Reading the interface of a minibinder against a MurNAc-LAA domain

The surface this binder covers is mostly loops. One stretch, rich in glycine and other small residues, offers exposed backbone for hydrogen bonding, and nearby lies a patch where histidine, glutamate and leucine side chains meet. The target is a MurNAc-LAA domain-containing protein from Bacillota, possibly a single domain of it, and the binder has 64 residues. All structures and binding outcomes here are computed predictions, with nothing measured in a laboratory.

Target sequence: MRKKTLKYMIVTVGTLLIATRLFQQKAPAYDKCEVILDAGHGGQDSGAVYGGFMEKDFNLEMAHEVRRCLEQKGIKVHMTRYKDEALGENELSDLKRRVQLANHTSCKYFVSLHANASNNHLAHGFEIYTNKKGTALANAVSAALATQKDIRNNGVFDGNRLYVVRNTLMNSILIEVGYLDQTTDKQILNHPDKRKALAKLIAEGIFQEMKNCD

Starting binder: MRLEEFLKLAAEFGFYEVRLRPDGGLYIYVLDGDRVYVYLAVGDEVTFVKTITWEEFSKERYLR

Computed backbone of the complex, before any changes:
């Protein structure tokens, strides 16, 4: 009750507040999970495209690989999208839908997956943005990713400016896995075996944080 | 120009991004260093809108 706060709502049927009954509402099937993964962009929202590689496709592939690794550990995983699609008719409605899907679950962890790009193609490395709740998750994932020596560790940052990090109610992070337009990072992100290795490290970081909190 | 034809040209330039507009339709950003050429696609028709800087383009990345 105290940790699973349902706000008391004043609901009038010409009579009394029935806020306590709102505590008993069951969420849809998507609310029973431990981790929800968010593959950024999708459909006509390509994200960055460089040399024929589209961020939206990379994000989806990474999300499926992380999901596979977590499920092999017995962790129940949901995703905001499972295929190449947009979740809204415009940019804001798309972001709102991702947040809505996450917040209607009992998942403890929200992990959004992106790739970065820069104007001169020289920026490189992974970085993680977090809300206040997600700091331990962000540090665990950062530590796991840091064992991949081929990609620079740019650090962990406050993610309050990012819509999906700010507005999701659980331990929330957004991972920029690397710069898809920078020479060294591009070779890693485009290599199937190295993508799978990065996804495995992300999953390992999530798993370590989950074990620490049990 | 028609959207399909334009996207083939954008792919040949090699660095671009397509975003959903708040009002519907698409923005297509052709990324060329600090210059970003902005095109509007409504239905199947693509028209040039403006040139912006990378800094201007980048500030909306926080809407993730």
């Amino acid at each position: 009750m105290r940790k699973k706060t349902l706000k008391y709502m004043i609901v009038t049927v010409g009579t009394l507040l029935i806020a306590t009954r709102l505590f008993q509402q069951k969420a849809p099937a998507y609310d029973k999970c431990e981790v929800i993964l968010d593959a950024g962009h999708g459909g006509q929202d390509s994200g960055a495209v460089y040399g024929g590689f589209m961020e939206k496709d990379f994000n989806l592939e990474m999300a499926h690989e992380v999901r596979r690794c977590l499920e092999q550990k017995g962790i129940k995983v949901h995703m905001t999208r499972y295929k190449d699609e947009a979740l809204g008719e415009n940019e804001l409605s798309d972001l709102k839908r991702r947040v809505q899907l996450a917040n209607h679950t009992s998942c403890k962890y929200f992990v959004s997956l992106h790739a970065n790009a820069s104007n001169n193609h020289l920026a490189h490395g992974f970085e993680i943005y977090t809300n206040k709740k997600g700091t331990a998750l962000a540090n665990a994932v950062s530590a796991a990713l840091a064992t991949q020596k081929d990609i620079r560790n740019n650090g962990v940052f406050d993610g309050n400016r990012l819509y999906v990090v700010r507005n999701t109610l659980m331990n929330s992070i957004l991972i920029e896995v690397g710069y898809l337009d920078q020479t060294t990072d591009k070779q890693i992100l485009n290599h199937p075996d190295k993508r799978k290795a990065l996804a495995k490290l992300i999953a390992e970081g999530i798993f370590q944080e989950m074990k620490n909190c049990d | 120009m028609r959207l399909e034809e334009f996207l083939k040209l954008a792919a040949e330039f090699g660095f671009y991004e397509v975003r959903l507009r708040p009002d519907g339709g698409l923005y297509i950003y052709v990324l060329d260093g600090d210059r970003v050429y902005v095109y509007l696609a409504v239905g199947d028709e693509v028209t040039f809108v403006k040139t912006i800087t990378w800094e201007e383009f980048s500030k909306e990345r926080y809407l993730r």

The binder's first strand runs along target residues S46 to G51, pairing backbone with backbone. Its second helix rests W54 on target A117, S118 and N119, and its last residue, R64, reaches target H114 and E176. Every mutation below is in the binder, and each variant is compared with the baseline, the best design up to that point.

Is it true that L20→K would leave binding unaffected?

Prediction: No, binding would drop sharply. L20, in the first strand, lies against target D45 and N90, and with lysine there the binder has no reliable modelled placement. A nearby aspartate might seem to invite a positive charge, but the site appears to prefer a nonpolar side chain.

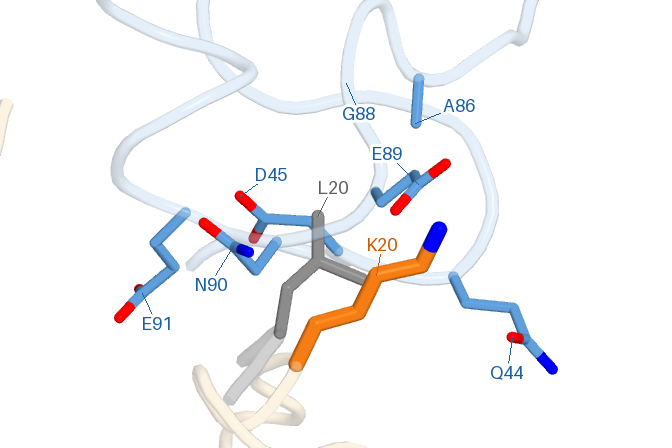
L20→K, with the old side chain in gray, the new one in orange and target residues, including D45, N90 and E91, in blue. These views use one predicted model apiece and draw its polar contacts as dashes; the discussion ignores those that don't recur across predictions.

Is the variant with V18→Y and Y62→D better than the baseline, worse, or the same?

Prediction: Far worse. V18 hydrogen-bonds through its backbone to target S46, while Y62 leans on target R161 and L162. The variant yields no trustworthy complex, so this pair alone cannot show which mutation does the damage.

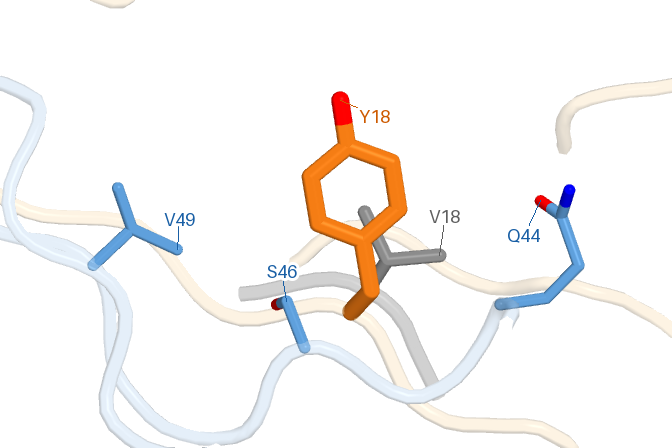
V18→Y beside target Q44, S46 and V49.

Following G14→Q and R64→K, how does the binder compare with the baseline?

Prediction: It binds much worse. G14 shares a backbone hydrogen bond with target G51, and R64 bonds to target H114 and forms a salt bridge with E176. No dependable arrangement emerges for the variant. Glutamine may strain a loop suited to glycine, or lysine may fit poorly where arginine sat.

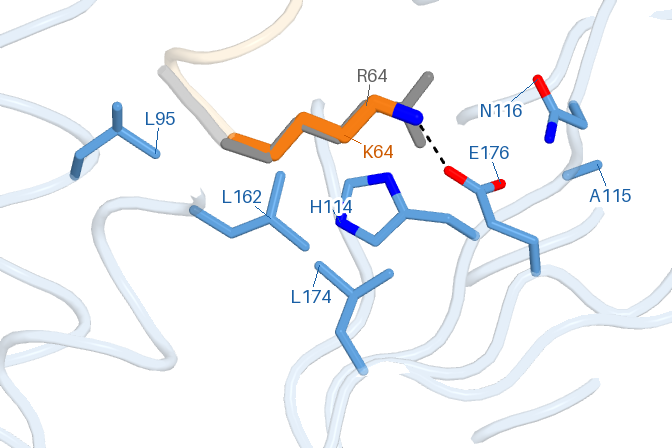
R64→K among target H114, L162, L174 and E176.

How does the F15→Q variant bind compared with the baseline?

Prediction: It binds more tightly. Phenylalanine in the first strand touches target Y50, A117 and H121. Glutamine keeps the Y50 contact and adds a hydrogen bond to the backbone of target S118, although binder W54 loses touch with target A117. An amide probably suits this exposed backbone better than a ring does. F15→Q joins the baseline.

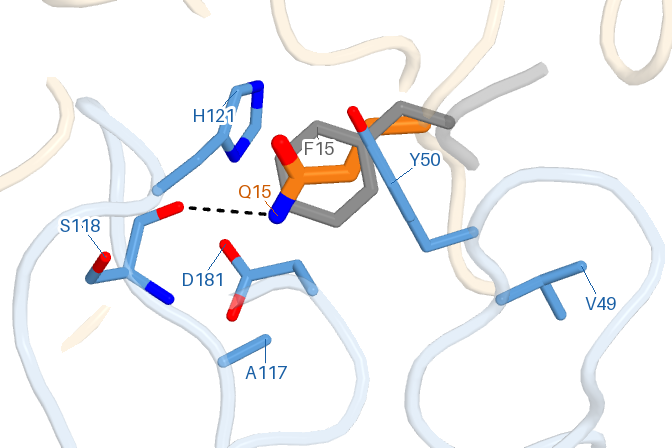
F15→Q near target Y50, A117, S118 and H121.

Would W54→H leave binding unaffected?

Prediction: No, binding would drop. Tryptophan covers target S118 and N119, whereas histidine reaches only N119. The larger ring seems useful for spanning this loop, and W54 stays.

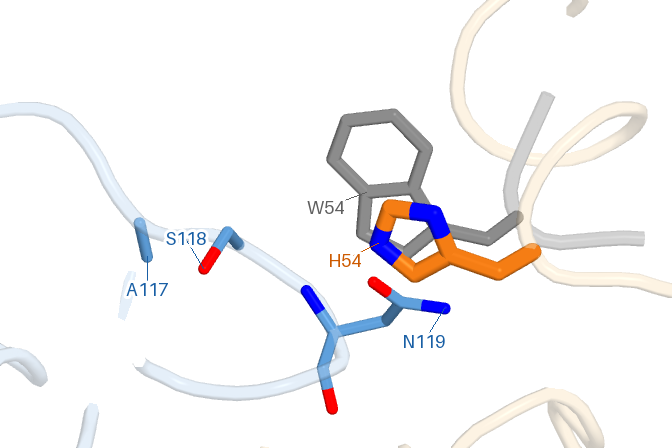
W54→H next to target A117, S118 and N119.

Is V18→Y on its own better than the baseline, worse, or the same?

Prediction: Far worse. Tyrosine still touches target S46 but loses the backbone-to-backbone bond with it. Binder L20, P22 and L26 also lose contacts with target D45, N90 and Q44, respectively, and new bonds to target H121 and E91 do not compensate. The bulky ring likely pushes the strand out of place, which could also account for the earlier V18→Y pair.

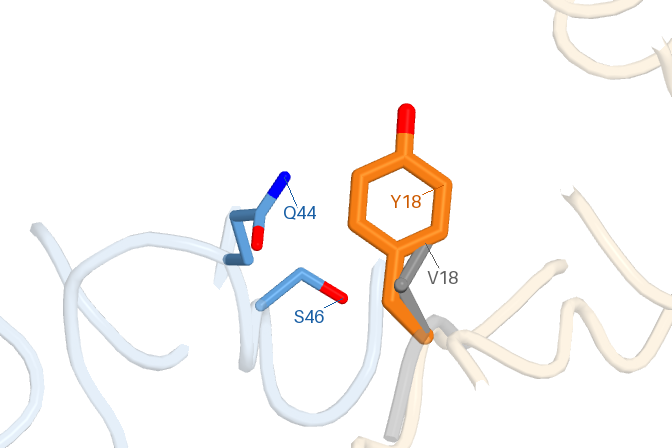
V18→Y with target Q44 and S46.

After R21→A and Y62→E, how does binding compare with the baseline?

Prediction: It improves. Position 21, in the first strand, only grazes the target before and after. In the second helix, Y62 rests on target L162, while E62 forms a salt bridge with target R161. That charge pairing is a plausible cause, but neither mutation is tested alone. Both are carried forward.

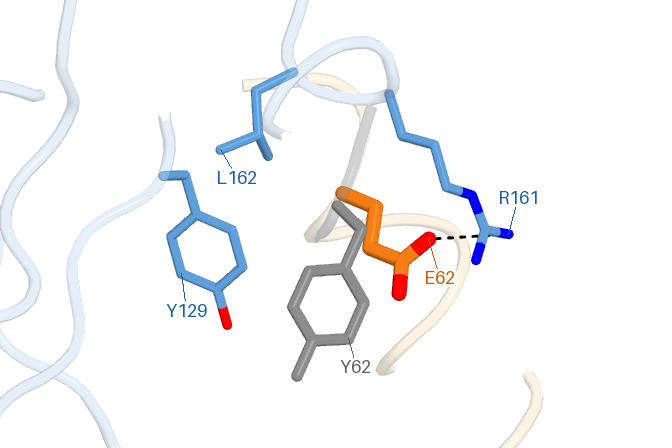
Y62→E near target Y129, R161 and L162.

How would you describe the binding of the L20→H variant relative to the baseline?

Prediction: It binds more weakly. Histidine keeps leucine's contacts with target D45 and N90 and adds E91, so lost contact is not the explanation. Together with the lysine result, this suggests that leucine's shape or nonpolar character matters here.

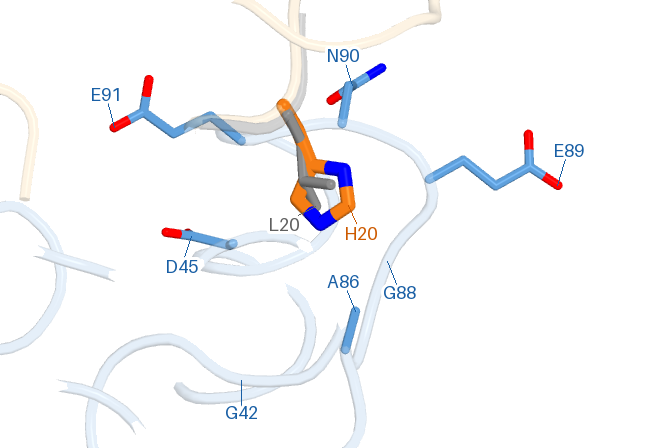
L20→H beside target D45, N90 and E91.

Is it true that R19→Q with R61→K would make no difference to binding?

Prediction: No, binding would fall. Both arginines only brush the target, R19 near D45 and E91, and R61 around N116. Q19 remains marginal, K61 makes no lasting contact, and binder V18 gains a backbone bond to target G47. These contacts do not explain the drop, though removing a positive charge near acidic residues may contribute.

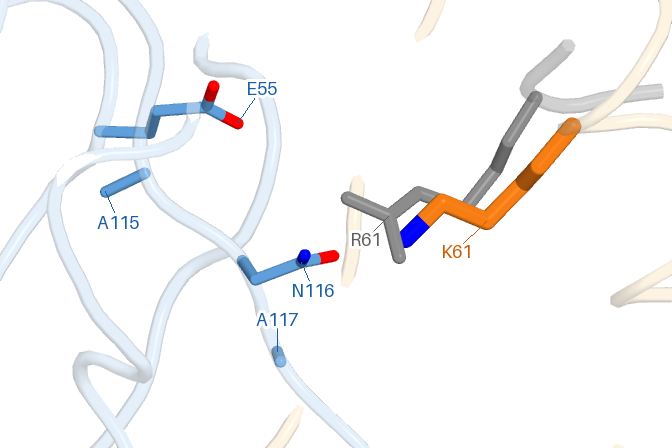
R61→K with target E55, A115, N116 and A117.

Is the R64→I variant better, worse, or the same as the baseline?

Prediction: About the same. The binder's tail gives up its backbone bonds to target Y163 and V164, and isoleucine settles against target E91, L92 and L95. Nonpolar contact with those leucines may offset the loss. The baseline keeps R64.

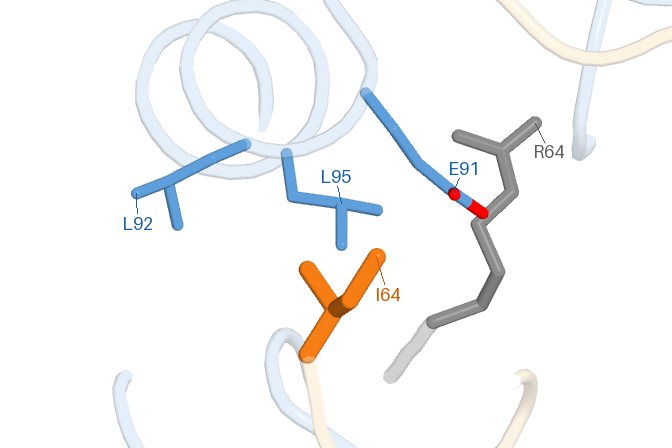
R64→I near target E91, L92 and L95, with the old binder laid onto the new pose.

Following E60→I, how does the binder compare with the baseline?

Prediction: It binds better. Neither side chain at this position in the second helix holds any persistent contact with the target. Elsewhere, binder R19 gains a salt bridge with target E91, L20 meets target Q44, and the G33 backbone bonds to target N119. The effect looks indirect, perhaps through how the helix settles. E60→I enters the baseline.

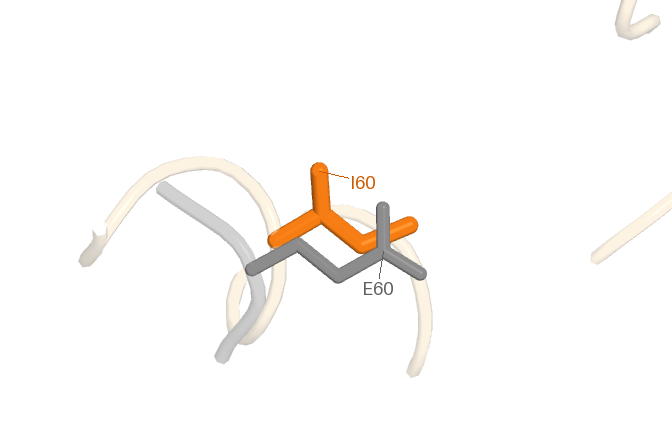
E60→I, with no target residue close enough to be drawn.

How does the R19→K variant bind compared with the baseline?

Prediction: It binds about as well. Lysine preserves the salt bridge from the first strand to target E91, so either positive side chain appears to serve. R19 is retained.

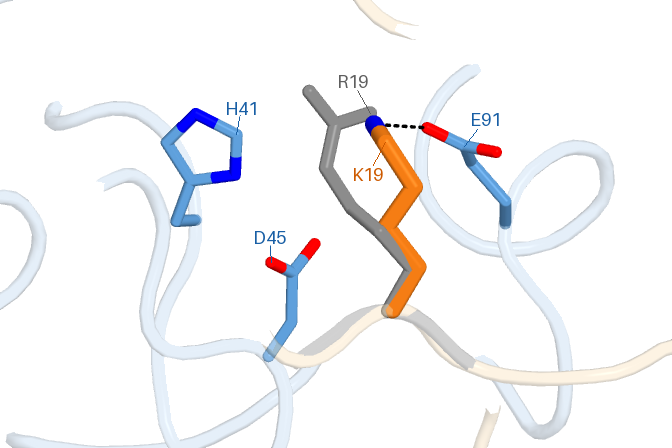
R19→K beside target H41, D45 and E91.

Would Y16→F together with E62→D leave binding unchanged?

Prediction: No, binding would weaken. Like tyrosine, F16 lies against target V49 and pairs with its backbone. E62 by now only skims target R161 and L162, while D62 touches both and makes a salt bridge with R161. Binder G33 loses its bond to target N119, but otherwise the contacts give little reason for the decline, and neither mutation can be singled out.

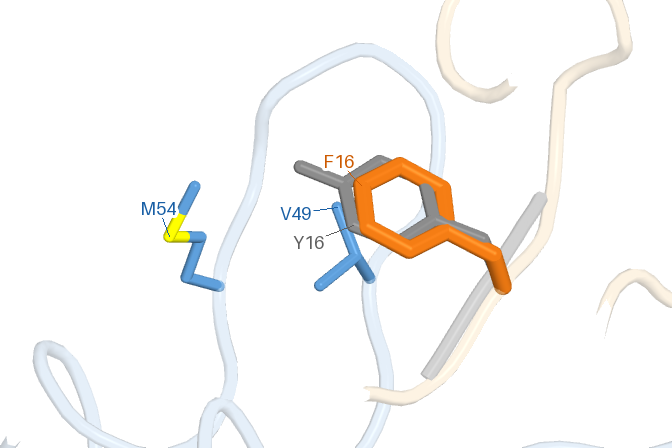
Y16→F next to target V49 and M54.

Is the variant with W54→I and R64→F better than the baseline, worse, or the same?

Prediction: Far worse. Isoleucine loses target S118, as histidine did. Phenylalanine makes only glancing contact, giving up the salt bridge with target E176 and the backbone bonds to Y163 and V164. Among other shifts, binder R19 parts from target E91. Both mutations may contribute, in unknown shares.

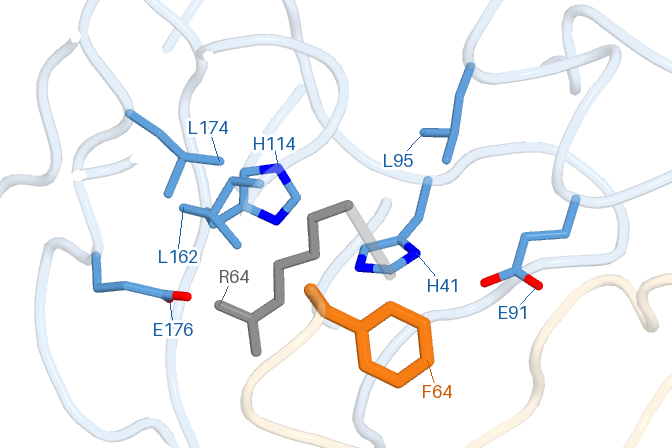
R64→F among target E91, H114, L162 and E176.

With Y16→D, how does binding compare with the baseline?

Prediction: It is much worse. The backbone bond to target V49 survives, but the packing against that valine disappears, and a new salt bridge from binder R19 to target D45 does not make up for it. A short, charged side chain is probably a poor cover for this nonpolar spot.

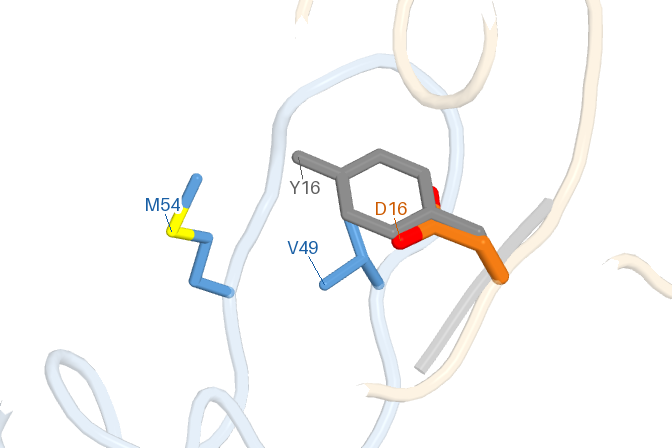
Y16→D next to target V49 and M54.

How does the variant with E62→Q and R64→E bind relative to the baseline?

Prediction: It binds more weakly. Q62 hydrogen-bonds to target R161. E64 bonds to target H41 and H114, but puts a negative charge close to target E55 and E176, the latter being arginine's former partner. Repulsion is a likely cause, although the mutations are not separated.

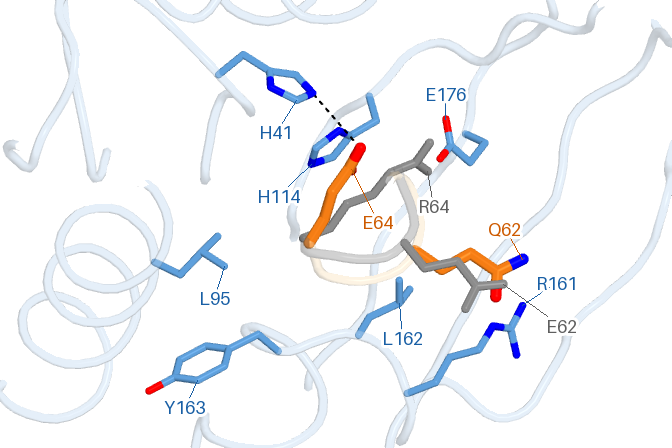
R64→E and E62→Q with target H41, H114, R161 and E176.

Is it true that L63→R would leave binding unaffected?

Prediction: Yes, essentially unaffected. Leucine in the tail rests on target E91 and L95. Arginine loses L95 but forms a salt bridge with E91, apparently an even exchange. L63 stays.

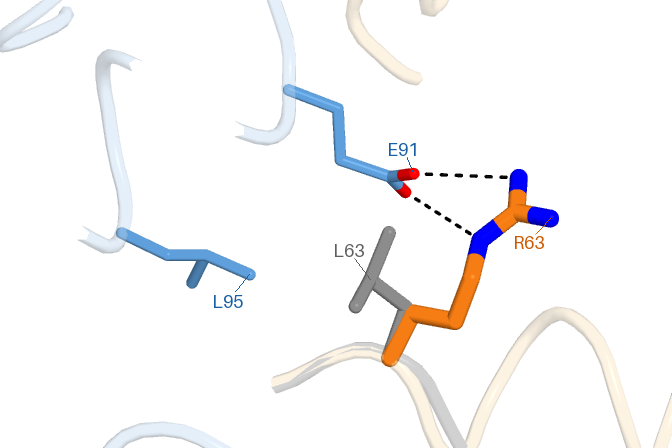
L63→R beside target E91 and L95.

The best design overall carries F15→Q, R21→A, E60→I and Y62→E, and is predicted to bind far better than the start, with a confidently modelled interface.

Final binder: MRLEEFLKLAAEFGQYEVRLAPDGGLYIYVLDGDRVYVYLAVGDEVTFVKTITWEEFSKIRELR

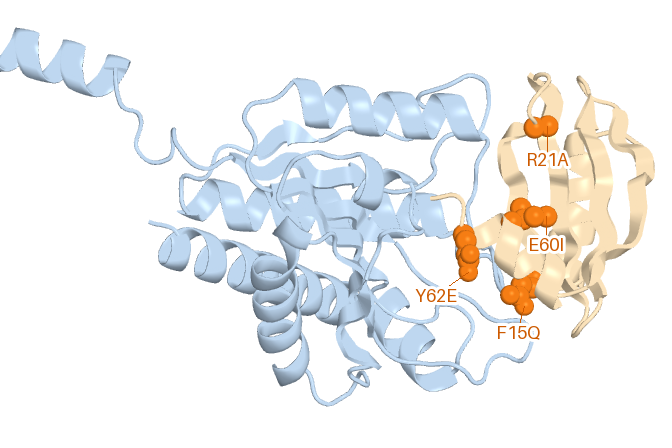
The whole final complex, with the target in pale blue, the binder in pale orange and the side chains that differ from the start as orange spheres.

The predictions favor a binder whose residues 14 to 18 pair with the backbone of target S46 to G51. Along that strand they favor glutamine at 15 to reach target S118, an aromatic ring at 16 over target V49, a compact valine at 18, arginine or lysine at 19 facing target E91, and leucine at 20. In the second helix they favor tryptophan at 54 across target S118 and N119, and isoleucine at 60, away from the interface. Glutamate at 62 is supported only in combination with alanine at 21.

The tail allows more choice: leucine or arginine at 63, and at 64 either arginine reaching target E176 or isoleucine lying on target L92 and L95. The predictions argue against aspartate at 16, a bulky ring at 18, lysine or histidine at 20 and a smaller side chain at 54. Less certainly, since each comes with another mutation, they also disfavor lysine, phenylalanine and glutamate at 64.